# Mutating an antibody Fv against FAD assembly factor SdhE

The target was FAD assembly factor SdhE from Alphaproteobacteria.

Target sequence: MAEDIEIRRKRLLHRSLYTGMKEVDILLGSFARRHLQTFTEVELDQYETLLESYDDPQIYAWAIGRDPVPPHLDTGVMKLLKAYKLSF

Starting heavy (HC) and light (LC) variable domains, each numbered sequentially: VH: QVQLVQSGAEVKKPGASVKVSCKASGYIYQPRMIHWVRQAPGQGLEWMGYIHPSSSTTKYAQNFQDRVTMTRDTSISTAYMELSRLRSDDTAVYYCARGPVRHYPNDLDYWGQGTTVTVSS VL: DIVMSQSPSSLSASVGDRVTITCKSSQSLYDPLLDLDELAWYQQKPGKSPKLLIYWGSVRASGVPDRFSGSGSGTDFTLTISSLQPEDFATYYCQQIKTPGTFGQGTKLEIK

Backbone model:
Amino acid sequence: MAEDIEIRRKRLLHRSLYTGMKEVDILLGSFARRHLQTFTEVELDQYETLLESYDDPQIYAWAIGRDPVPPHLDTGVMKLLKAYKLSF
Amino acid sequence: QVQLVQSGAEVKKPGASVKVSCKASGYIYQPRMIHWVRQAPGQGLEWMGYIHPSSSTTKYAQNFQDRVTMTRDTSISTAYMELSRLRSDDTAVYYCARGPVRHYPNDLDYWGQGTTVTVSS
Amino acid sequence: DIVMSQSPSSLSASVGDRVTITCKSSQSLYDPLLDLDELAWYQQKPGKSPKLLIYWGSVRASGVPDRFSGSGSGTDFTLTISSLQPEDFATYYCQQIKTPGTFGQGTKLEIK
């Protein structure tokens, strides 16, 4: 049974905004607001898999370049996340 | 299809400990928060805490902080809840439940069948 | 801490009746960024585990019949069963999901 795509995007946005860590909430929330509406189903799958498989501190460390991304995780969505910059 | 299957009923004496297991099954099971909720006879639902099945990060309700330990074994897709220093008012059905997203706050979309724990002299 | 209050504590009704159950939170559950309320409703039959009915205040979970609907926003929420069926006699719980889960005390719906 397929989840409605707009409900899926709202669910992933909710997940991205409320990580429990202020710095991560800001980065992932901003990233998700910018990108989720234009993600293909493949990109939604990649993003959801990332969020479901790893702790937010680890995802944050990869996103800001503190830790190197394992090659098998360096997908299109991960590349977008690594390149993402917060704007003022 | 996602299923949460819990270990069987337990009878314990006051002062003992109990460890309840919750095995997740389904070929495309993604790591999700596993919550534990209990229900004393004739009472409502009481949230106990959660564990993340990949990272083992936990959070416990204040009332259980000093007596509960939640763990997991990823090799068998199983979460555990251990409650120590049991009292008669710990008699309850203990449920595991899965949230629809990785972190709280989460609604609980799949529930185990429950494990009855009876604490009596 | 967010306190959840349900009313009534119990309710007697007949098959075919329209039933409403209310849930009030001590703090707003509305999220203006997502335009949703962090509120869920569960059904629990005797001897069974709870079943998710409604999430985000008003979104029906998969497989839940159309007669169940959630409404309200902020602090005041209502679960409505539009035409009560025999299988609907159960206890109903609301849960705030803005912080680690707090449940209402439950509303027992009994056959009249």
């Amino acid at each position: 049974m397929a989840e409605d795509i707009e409900i899926r995007r709202k669910r992933l946005l909710h997940r991205s905004l409320y990580t429990g860590m202020k710095e991560v909430d800001i980065l992932l929330g901003s990233f998700a607001r910018r990108h989720l509406q234009t993600f293909t189903e493949v990109e939604l799958d990649q993003y959801e898999t990332l969020l479901e498989s790893y702790d937010d501190p680890q995802i944050y460390a990869w996103a800001i370049g503190r830790d190197p991304v394992p090659p098998h995780l360096d997908t299109g969505v991960m590349k977008l996340l690594k390149a993402y910059k917060l704007s003022f | 299809q996602v299923q949460l299957v819990q270990s069987g009923a337990e009878v314990k004496k006051p002062g003992a400990s109990v460890k309840v297991s919750c095995k997740a099954s389904g070929y495309i099971y993604q790591p999700r928060m596993i919550h534990w909720v209990r229900q004393a006879p004739g009472q409502g639902l009481e949230w106990m805490g959660y564990i993340h099945p990949s990272s083992s990060t936990t959070k416990y309700a204040q009332n259980f902080q000093d007596r509960v330990t939640m763990t997991r074994d990823t090799s068998i897709s199983t979460a555990y809840m251990e409650l120590s220093r049991l009292r008669s008012d710990d008699t309850a059905v203990y449920y595991c439940a899965r949230g629809p997203v990785r972190h709280y706050p989460n609604d609980l979309d799949y529930w185990g069948q429950g494990t009855t724990v009876t604490v009596s002299s | 801490d967010i306190v959840m209050s349900q009313s009534p504590s119990s309710l007697s009704a007949s098959v075919g009746d329209r039933v409403t159950i209310t849930c009030k939170s001590s703090q707003s559950l509305y999220d203006p960024l997502l335009d949703l309320d962090e509120l869920a409703w569960y059904q629990q039959k005797p001897g069974k585990s709870p079943k998710l009915l409604i999430y985000w205040g008003s979104v029906r979970a998969s497989g839940v019949p159309d007669r169940f609907s959630g409404s309200g926003s902020g602090t005041d929420f209502t679960l409505t069963i539009s035409s009560l069926q025999p299988e609907d006699f159960a206890t109903y719980y609301c849960q705030q999901i803005k912080t680690p889960g707090t449940f209402g005390q439950g509303t027992k719906l009994e056959i009249k």

All structures and binding outcomes were computed, and none was tested experimentally.

## Trial 1: HC H103S/P105L

The HC H103S/P105L variant was predicted to bind far more tightly than the starting design. HC His103 and Pro105 had only grazed target Thr19 and His14, respectively. Both replacements packed against target Tyr18. The serine also hydrogen-bonded to that residue's backbone, and the leucine's backbone to target His14.

Elsewhere, HC Tyr29 and Gln30 engaged target Glu52 and HC His52 bonded to the target Thr19 backbone, although LC Leu36 lost its packing. Replacing proline frees a backbone NH, which may have helped seat the loop, but neither mutation was tested alone. Both were carried forward.

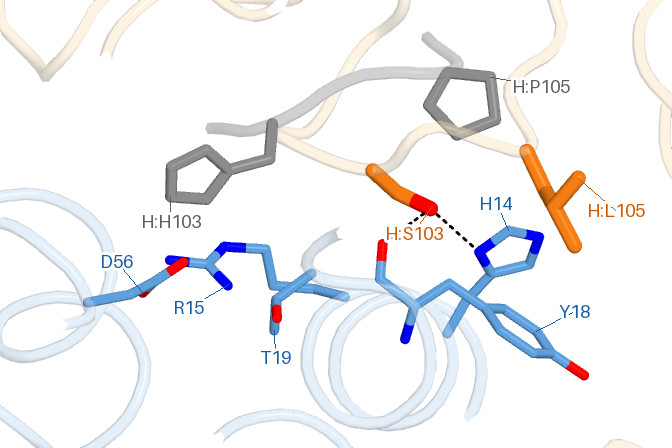
HC H103S/P105L near target His14, Tyr18 and Thr19, with old side chains gray, new ones orange and target residues blue. Only one of the repeated predictions is pictured each time, with dashes for its possible hydrogen bonds; the text follows the consensus of the predictions, so the two can differ.

## Trial 2: HC Y104I

HC Y104I was a predicted winner for binding and joined the running best. Like tyrosine, isoleucine made a backbone-to-backbone hydrogen bond with target Tyr18 and lay against Tyr18 and Gly20, so the aromatic ring appeared dispensable. These unchanged contacts did not explain the gain, though a new hydrogen bond from HC Ser54 to target Asp55 may have contributed.

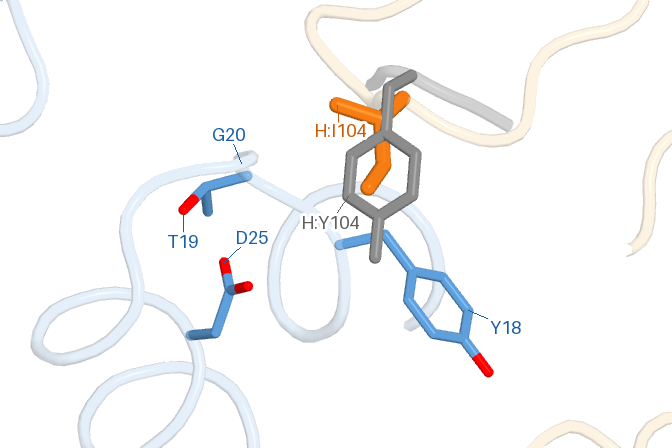
HC Y104I beside target Tyr18, Thr19, Gly20 and Asp25.

## Trial 3: HC I104M

Had HC I104M gone ahead, predicted binding would have fallen far below the running best. Methionine only brushed target Tyr18, giving up isoleucine's backbone bond and packing, and HC Gln30, Val101 and Arg102 also lost contacts. Hydrophobicity alone seemed insufficient when the backbone pairing was lost. Isoleucine stayed.

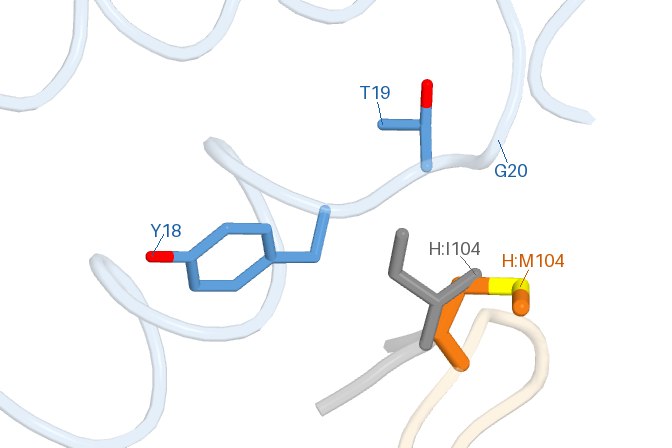
HC I104M beside target Tyr18, Thr19 and Gly20.

## Trial 4: HC M33F

The HC M33F variant was expected to bind about as well as the running best, which stood unchanged. Both residues scarcely reached target Thr19, suggesting that the ring had little surface to cover. HC Leu105 and LC Leu36 gained packing, while HC Ile104 lost its contact with target Gly20.

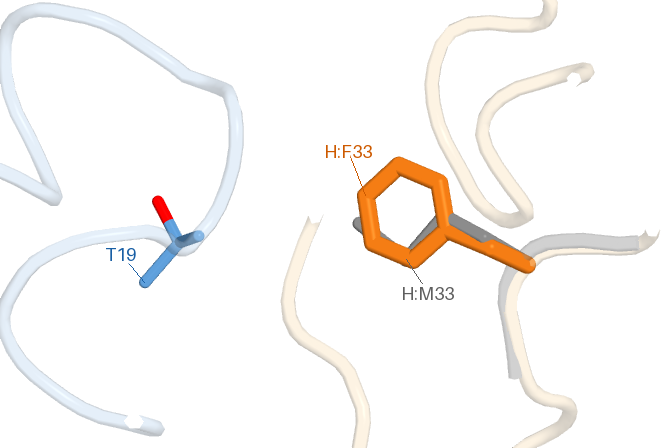
HC M33F near target Thr19.

## Trial 5: HC M33F/V101Q and LC L34V/T99D

HC M33F/V101Q with LC L34V/T99D came out ahead in predicted binding, and all four were kept. HC Gln101 lay against target Arg11 and Arg15 as valine had, its amide perhaps better suited to those charged neighbors. The shorter LC Val34 retained target Leu13 and His14 but gave up Leu17, Tyr18 and a backbone bond to Lys10. Next door, LC Asp35 gained a salt bridge to target Lys10.

HC Phe33 remained peripheral, and LC position 99 made no lasting contact before or after. The salt bridge plausibly helped, but no single mutation could be credited.

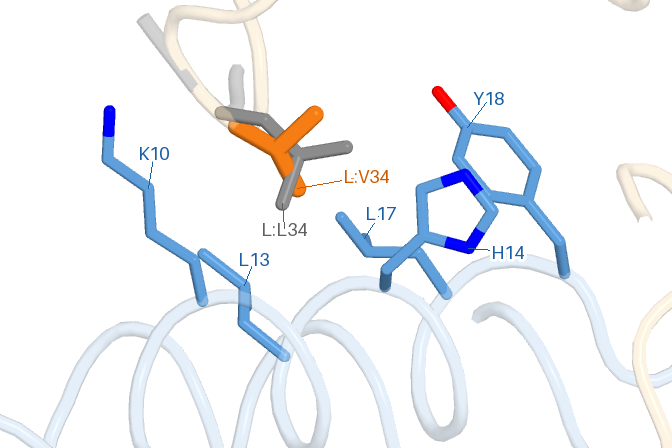
LC L34V among target Lys10, Leu13, His14, Leu17 and Tyr18.

## Trial 6: LC V59I

Adopting LC V59I would have roughly matched the running best in predicted binding. Isoleucine rested against target Ile7, which valine had hardly reached, but this small hydrophobic contact apparently added little. Valine was retained.

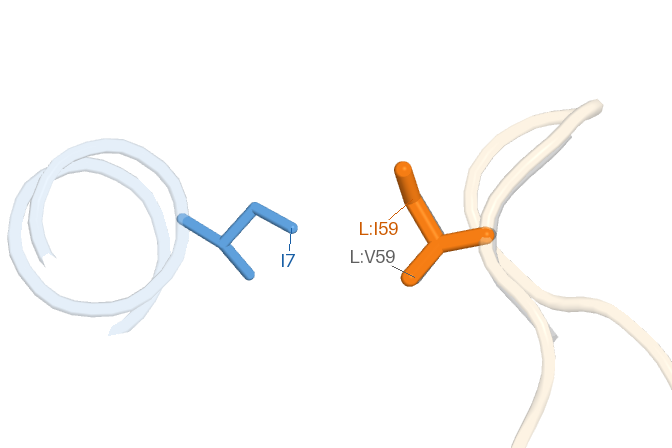
LC V59I near target Ile7.

## Trial 7: HC S56G/I104E

The HC S56G/I104E variant was predicted to bind about as tightly as the running best and was set aside. HC position 56 stayed out of contact. Glutamate preserved the backbone bond and packing with target Tyr18 and added packing on Gly20, but approached the negatively charged target Asp25. Repulsion may have offset the added contacts, which included a bond from HC Ser103 to the target Tyr18 backbone.

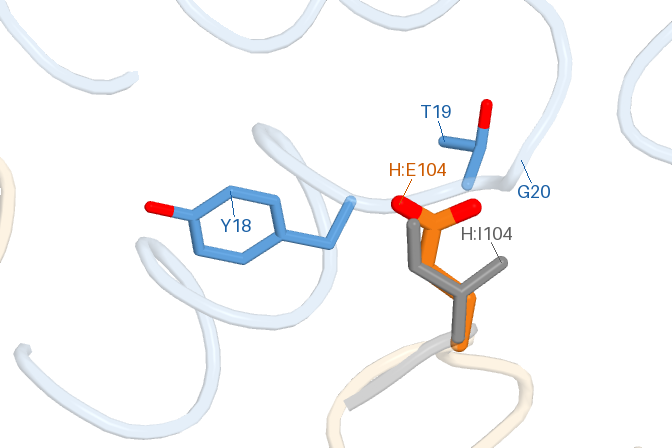
HC I104E beside target Tyr18, Thr19 and Gly20.

## Trial 8: HC P31H and LC I97T

HC P31H with LC I97T was a predicted loser for binding and was dropped. Neither original residue had a stable target contact, nor did the threonine. Histidine hydrogen-bonded to target Asp55 and the Glu52 backbone and packed against Ser53. However, neighboring HC Gln30 lost its bonds to the target Glu52 and Ser53 backbones and its packing against Tyr54. This looked like a poor exchange, although the LC mutation could also have cost something.

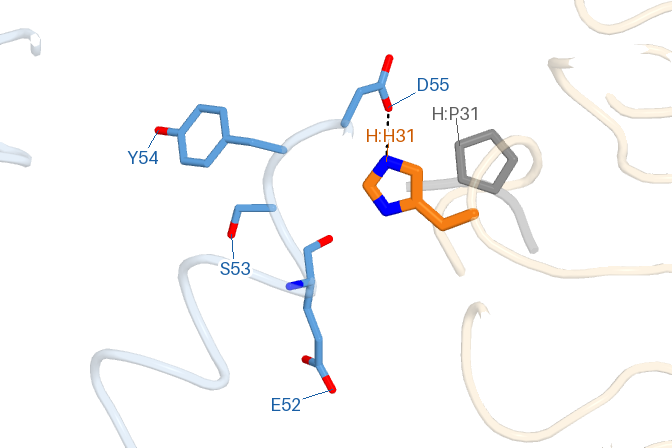
HC P31H beside target Glu52, Ser53, Tyr54 and Asp55.

## Trial 9: LC L33I

With LC L33I in place, modeled binding was about level with the running best. Leucine had skimmed target Leu13, Leu17, Tyr18 and Arg33, whereas isoleucine settled against Leu17 and Arg33. The patch seemed to accept either aliphatic shape, and leucine stayed.

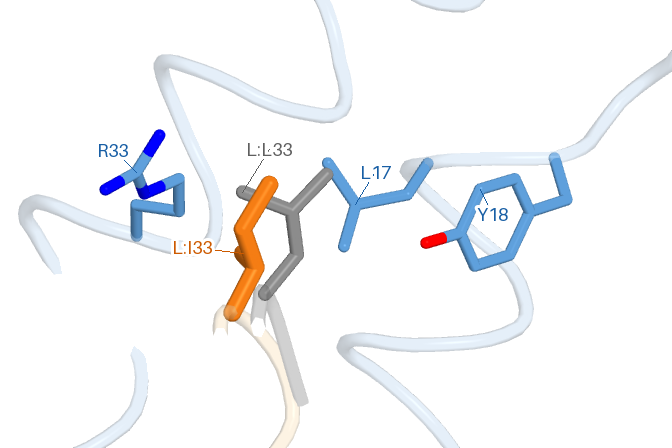
LC L33I near target Leu17, Tyr18 and Arg33.

## Trial 10: LC D31N/L33I

LC D31N/L33I was neutral for predicted binding and was not kept. Asparagine preserved aspartate's hydrogen bond to target Tyr18 but not its packing, while isoleucine now packed only against target Arg33. Because L33I alone had also been neutral, the negative charge at LC position 31 appeared unnecessary.

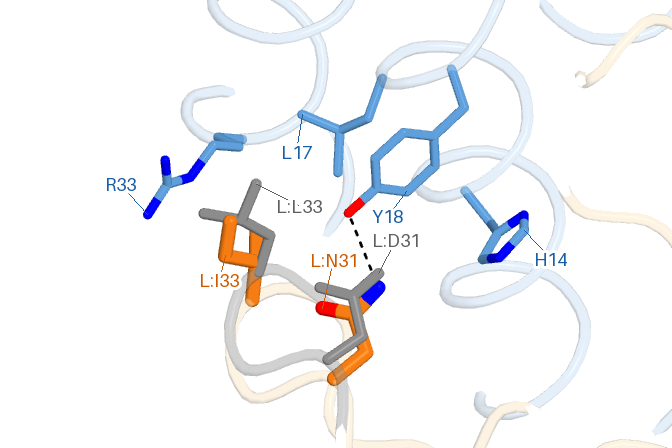
LC D31N/L33I near target His14, Leu17, Tyr18 and Arg33.

## Trial 11: HC L105M

Had HC L105M been adopted, computed binding would have stayed about the same. Methionine covered target His14 and Tyr18 just as leucine did, suggesting that either nonpolar chain suited these rings. Leucine remained.

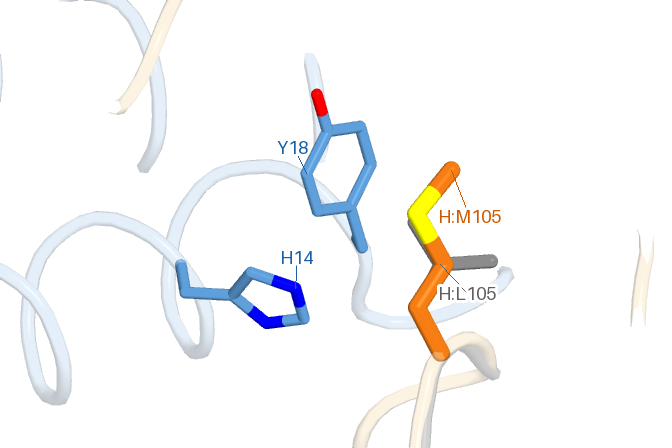
HC L105M beside target His14 and Tyr18.

## Trial 12: HC S54A/R102D

The HC S54A/R102D variant was expected to bind far less tightly than the running best and was discarded. Despite lying against the like-charged target Arg15, HC Arg102 had formed a salt bridge with target Asp56 and hydrogen bonds to Arg15 and the Leu51 and Tyr54 backbones. Aspartate lost all of these and merely grazed target Arg11 and Glu48. HC Gln30 also lost hydrogen bonds.

Alanine removed only faint contacts of HC Ser54, so the shortening and charge reversal at HC position 102 were the likelier cause, though not isolated.

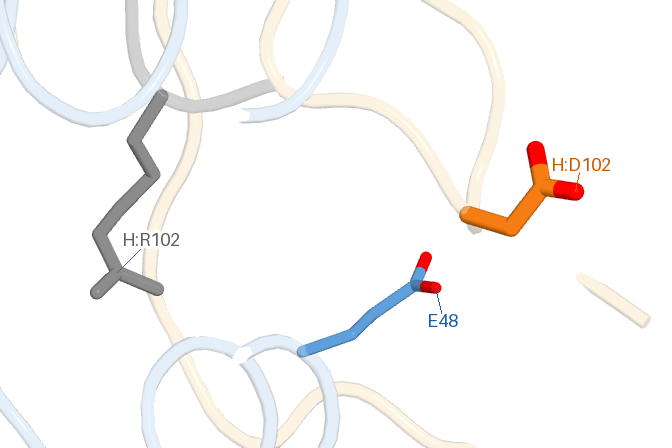
HC R102D near target Glu48, with the old binder superimposed on the new pose.

## Trial 13: LC L36I

The LC L36I variant was predicted to bind more tightly than the running best and replaced it. Leucine had packed against target His14, whereas isoleucine only brushed Lys10 and His14. LC Val34 gained packing against target Lys10. Branching nearer the backbone may have adjusted the loop, but the contacts did not clearly explain the improvement.

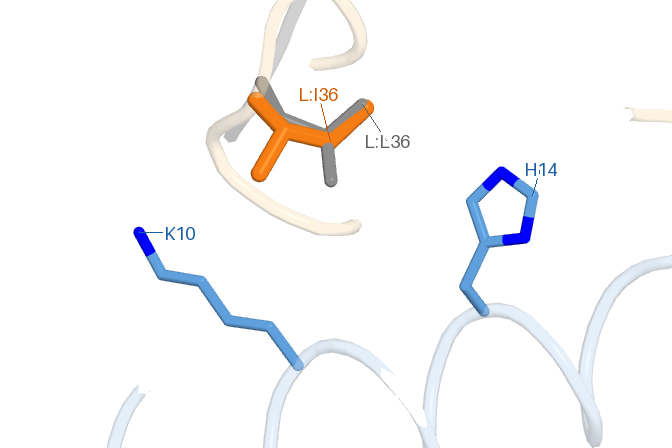
LC L36I near target Lys10 and His14.

## Trial 14: HC P31H/R32Y

HC P31H/R32Y lost to the running best in predicted binding and was rejected. Tyrosine forfeited the salt bridge from HC Arg32 to target Glu52 and found no lasting partner. Histidine, replacing a noncontacting proline, hardly reached target Glu52 and Asp55. HC Tyr29 and Gln30 also lost their hold on target Glu52, suggesting that the pair disturbed the surrounding loop.

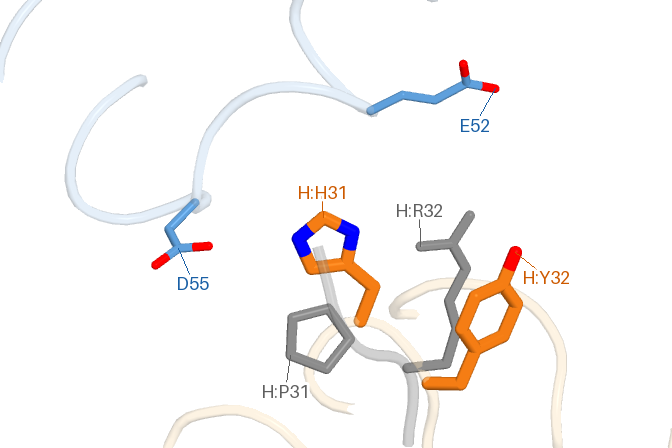
HC P31H/R32Y near target Glu52 and Asp55.

## Trial 15: HC Y29I/S54R/L105I and LC D31S

Had HC Y29I/S54R/L105I and LC D31S gone ahead, the running best would have been by far the better predicted binder, so none was kept. HC Arg54 replaced serine's hydrogen bond to target Asp55 with a salt bridge and packed against Met21 and Pro57. HC Ile105 retained leucine's packing and added a backbone bond to target His14.

Against these gains, HC Ile29 lost tyrosine's packing on target Glu52, and HC Gln30 lost its backbone bond there. LC Ser31 kept only the hydrogen bond to target Tyr18, and LC Glu38 lost packing on target His14. The losses apparently dominated, but could not be assigned to one mutation.

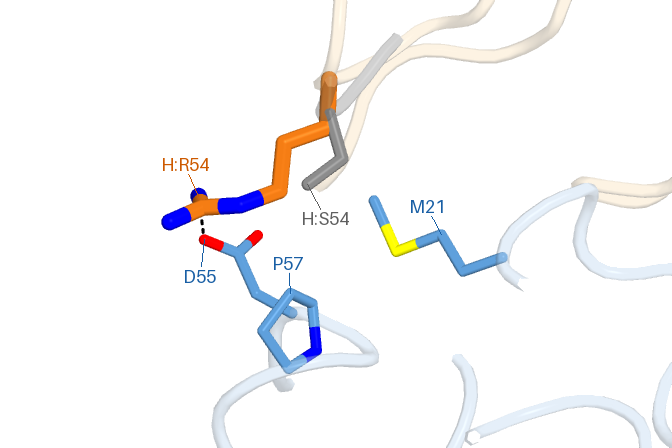
HC S54R beside target Met21, Asp55 and Pro57.

## The final design

The overall best came from trial 13 and was predicted to bind far better than the start, with a confidently modeled interface. It carried HC M33F/V101Q/H103S/Y104I/P105L and LC L34V/L36I/T99D.

Final sequences: VH: QVQLVQSGAEVKKPGASVKVSCKASGYIYQPRFIHWVRQAPGQGLEWMGYIHPSSSTTKYAQNFQDRVTMTRDTSISTAYMELSRLRSDDTAVYYCARGPQRSILNDLDYWGQGTTVTVSS VL: DIVMSQSPSSLSASVGDRVTITCKSSQSLYDPLVDIDELAWYQQKPGKSPKLLIYWGSVRASGVPDRFSGSGSGTDFTLTISSLQPEDFATYYCQQIKDPGTFGQGTKLEIK

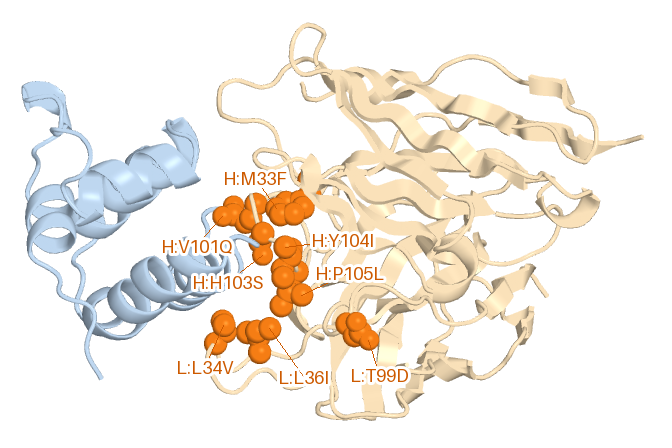
The final complex, with the target pale blue, the binder pale orange and side chains that differ from the start as orange spheres.

## What SdhE wanted from a binder

The predictions favored close coverage of target His14 and Tyr18: small, polar HC Ser103 together with leucine or methionine at HC 105, and HC Ile104 pairing with the target backbone. Hydrogen-bonding groups at LC 31 and 38 completed this patch. Along the target helix from Lys10 to Arg15, the favored design used branched aliphatic LC Val34 and Ile36, acidic LC Asp35, aromatic LC Trp56 and polar HC Gln101.

Around target Glu52 to Asp56, the predictions favored keeping aromatic HC Tyr29, hydrogen-bonding Gln30 and Ser54, and positive Arg32. They also favored HC Arg102, although its salt bridge to target Asp56 was absent from the final model.

They disfavored methionine at HC 104 and the combinations containing HC His31, Arg54 or Asp102. Every variant with weaker predicted binding had lost some contact made by HC Gln30, suggesting that new interactions were worth little if they unseated that residue.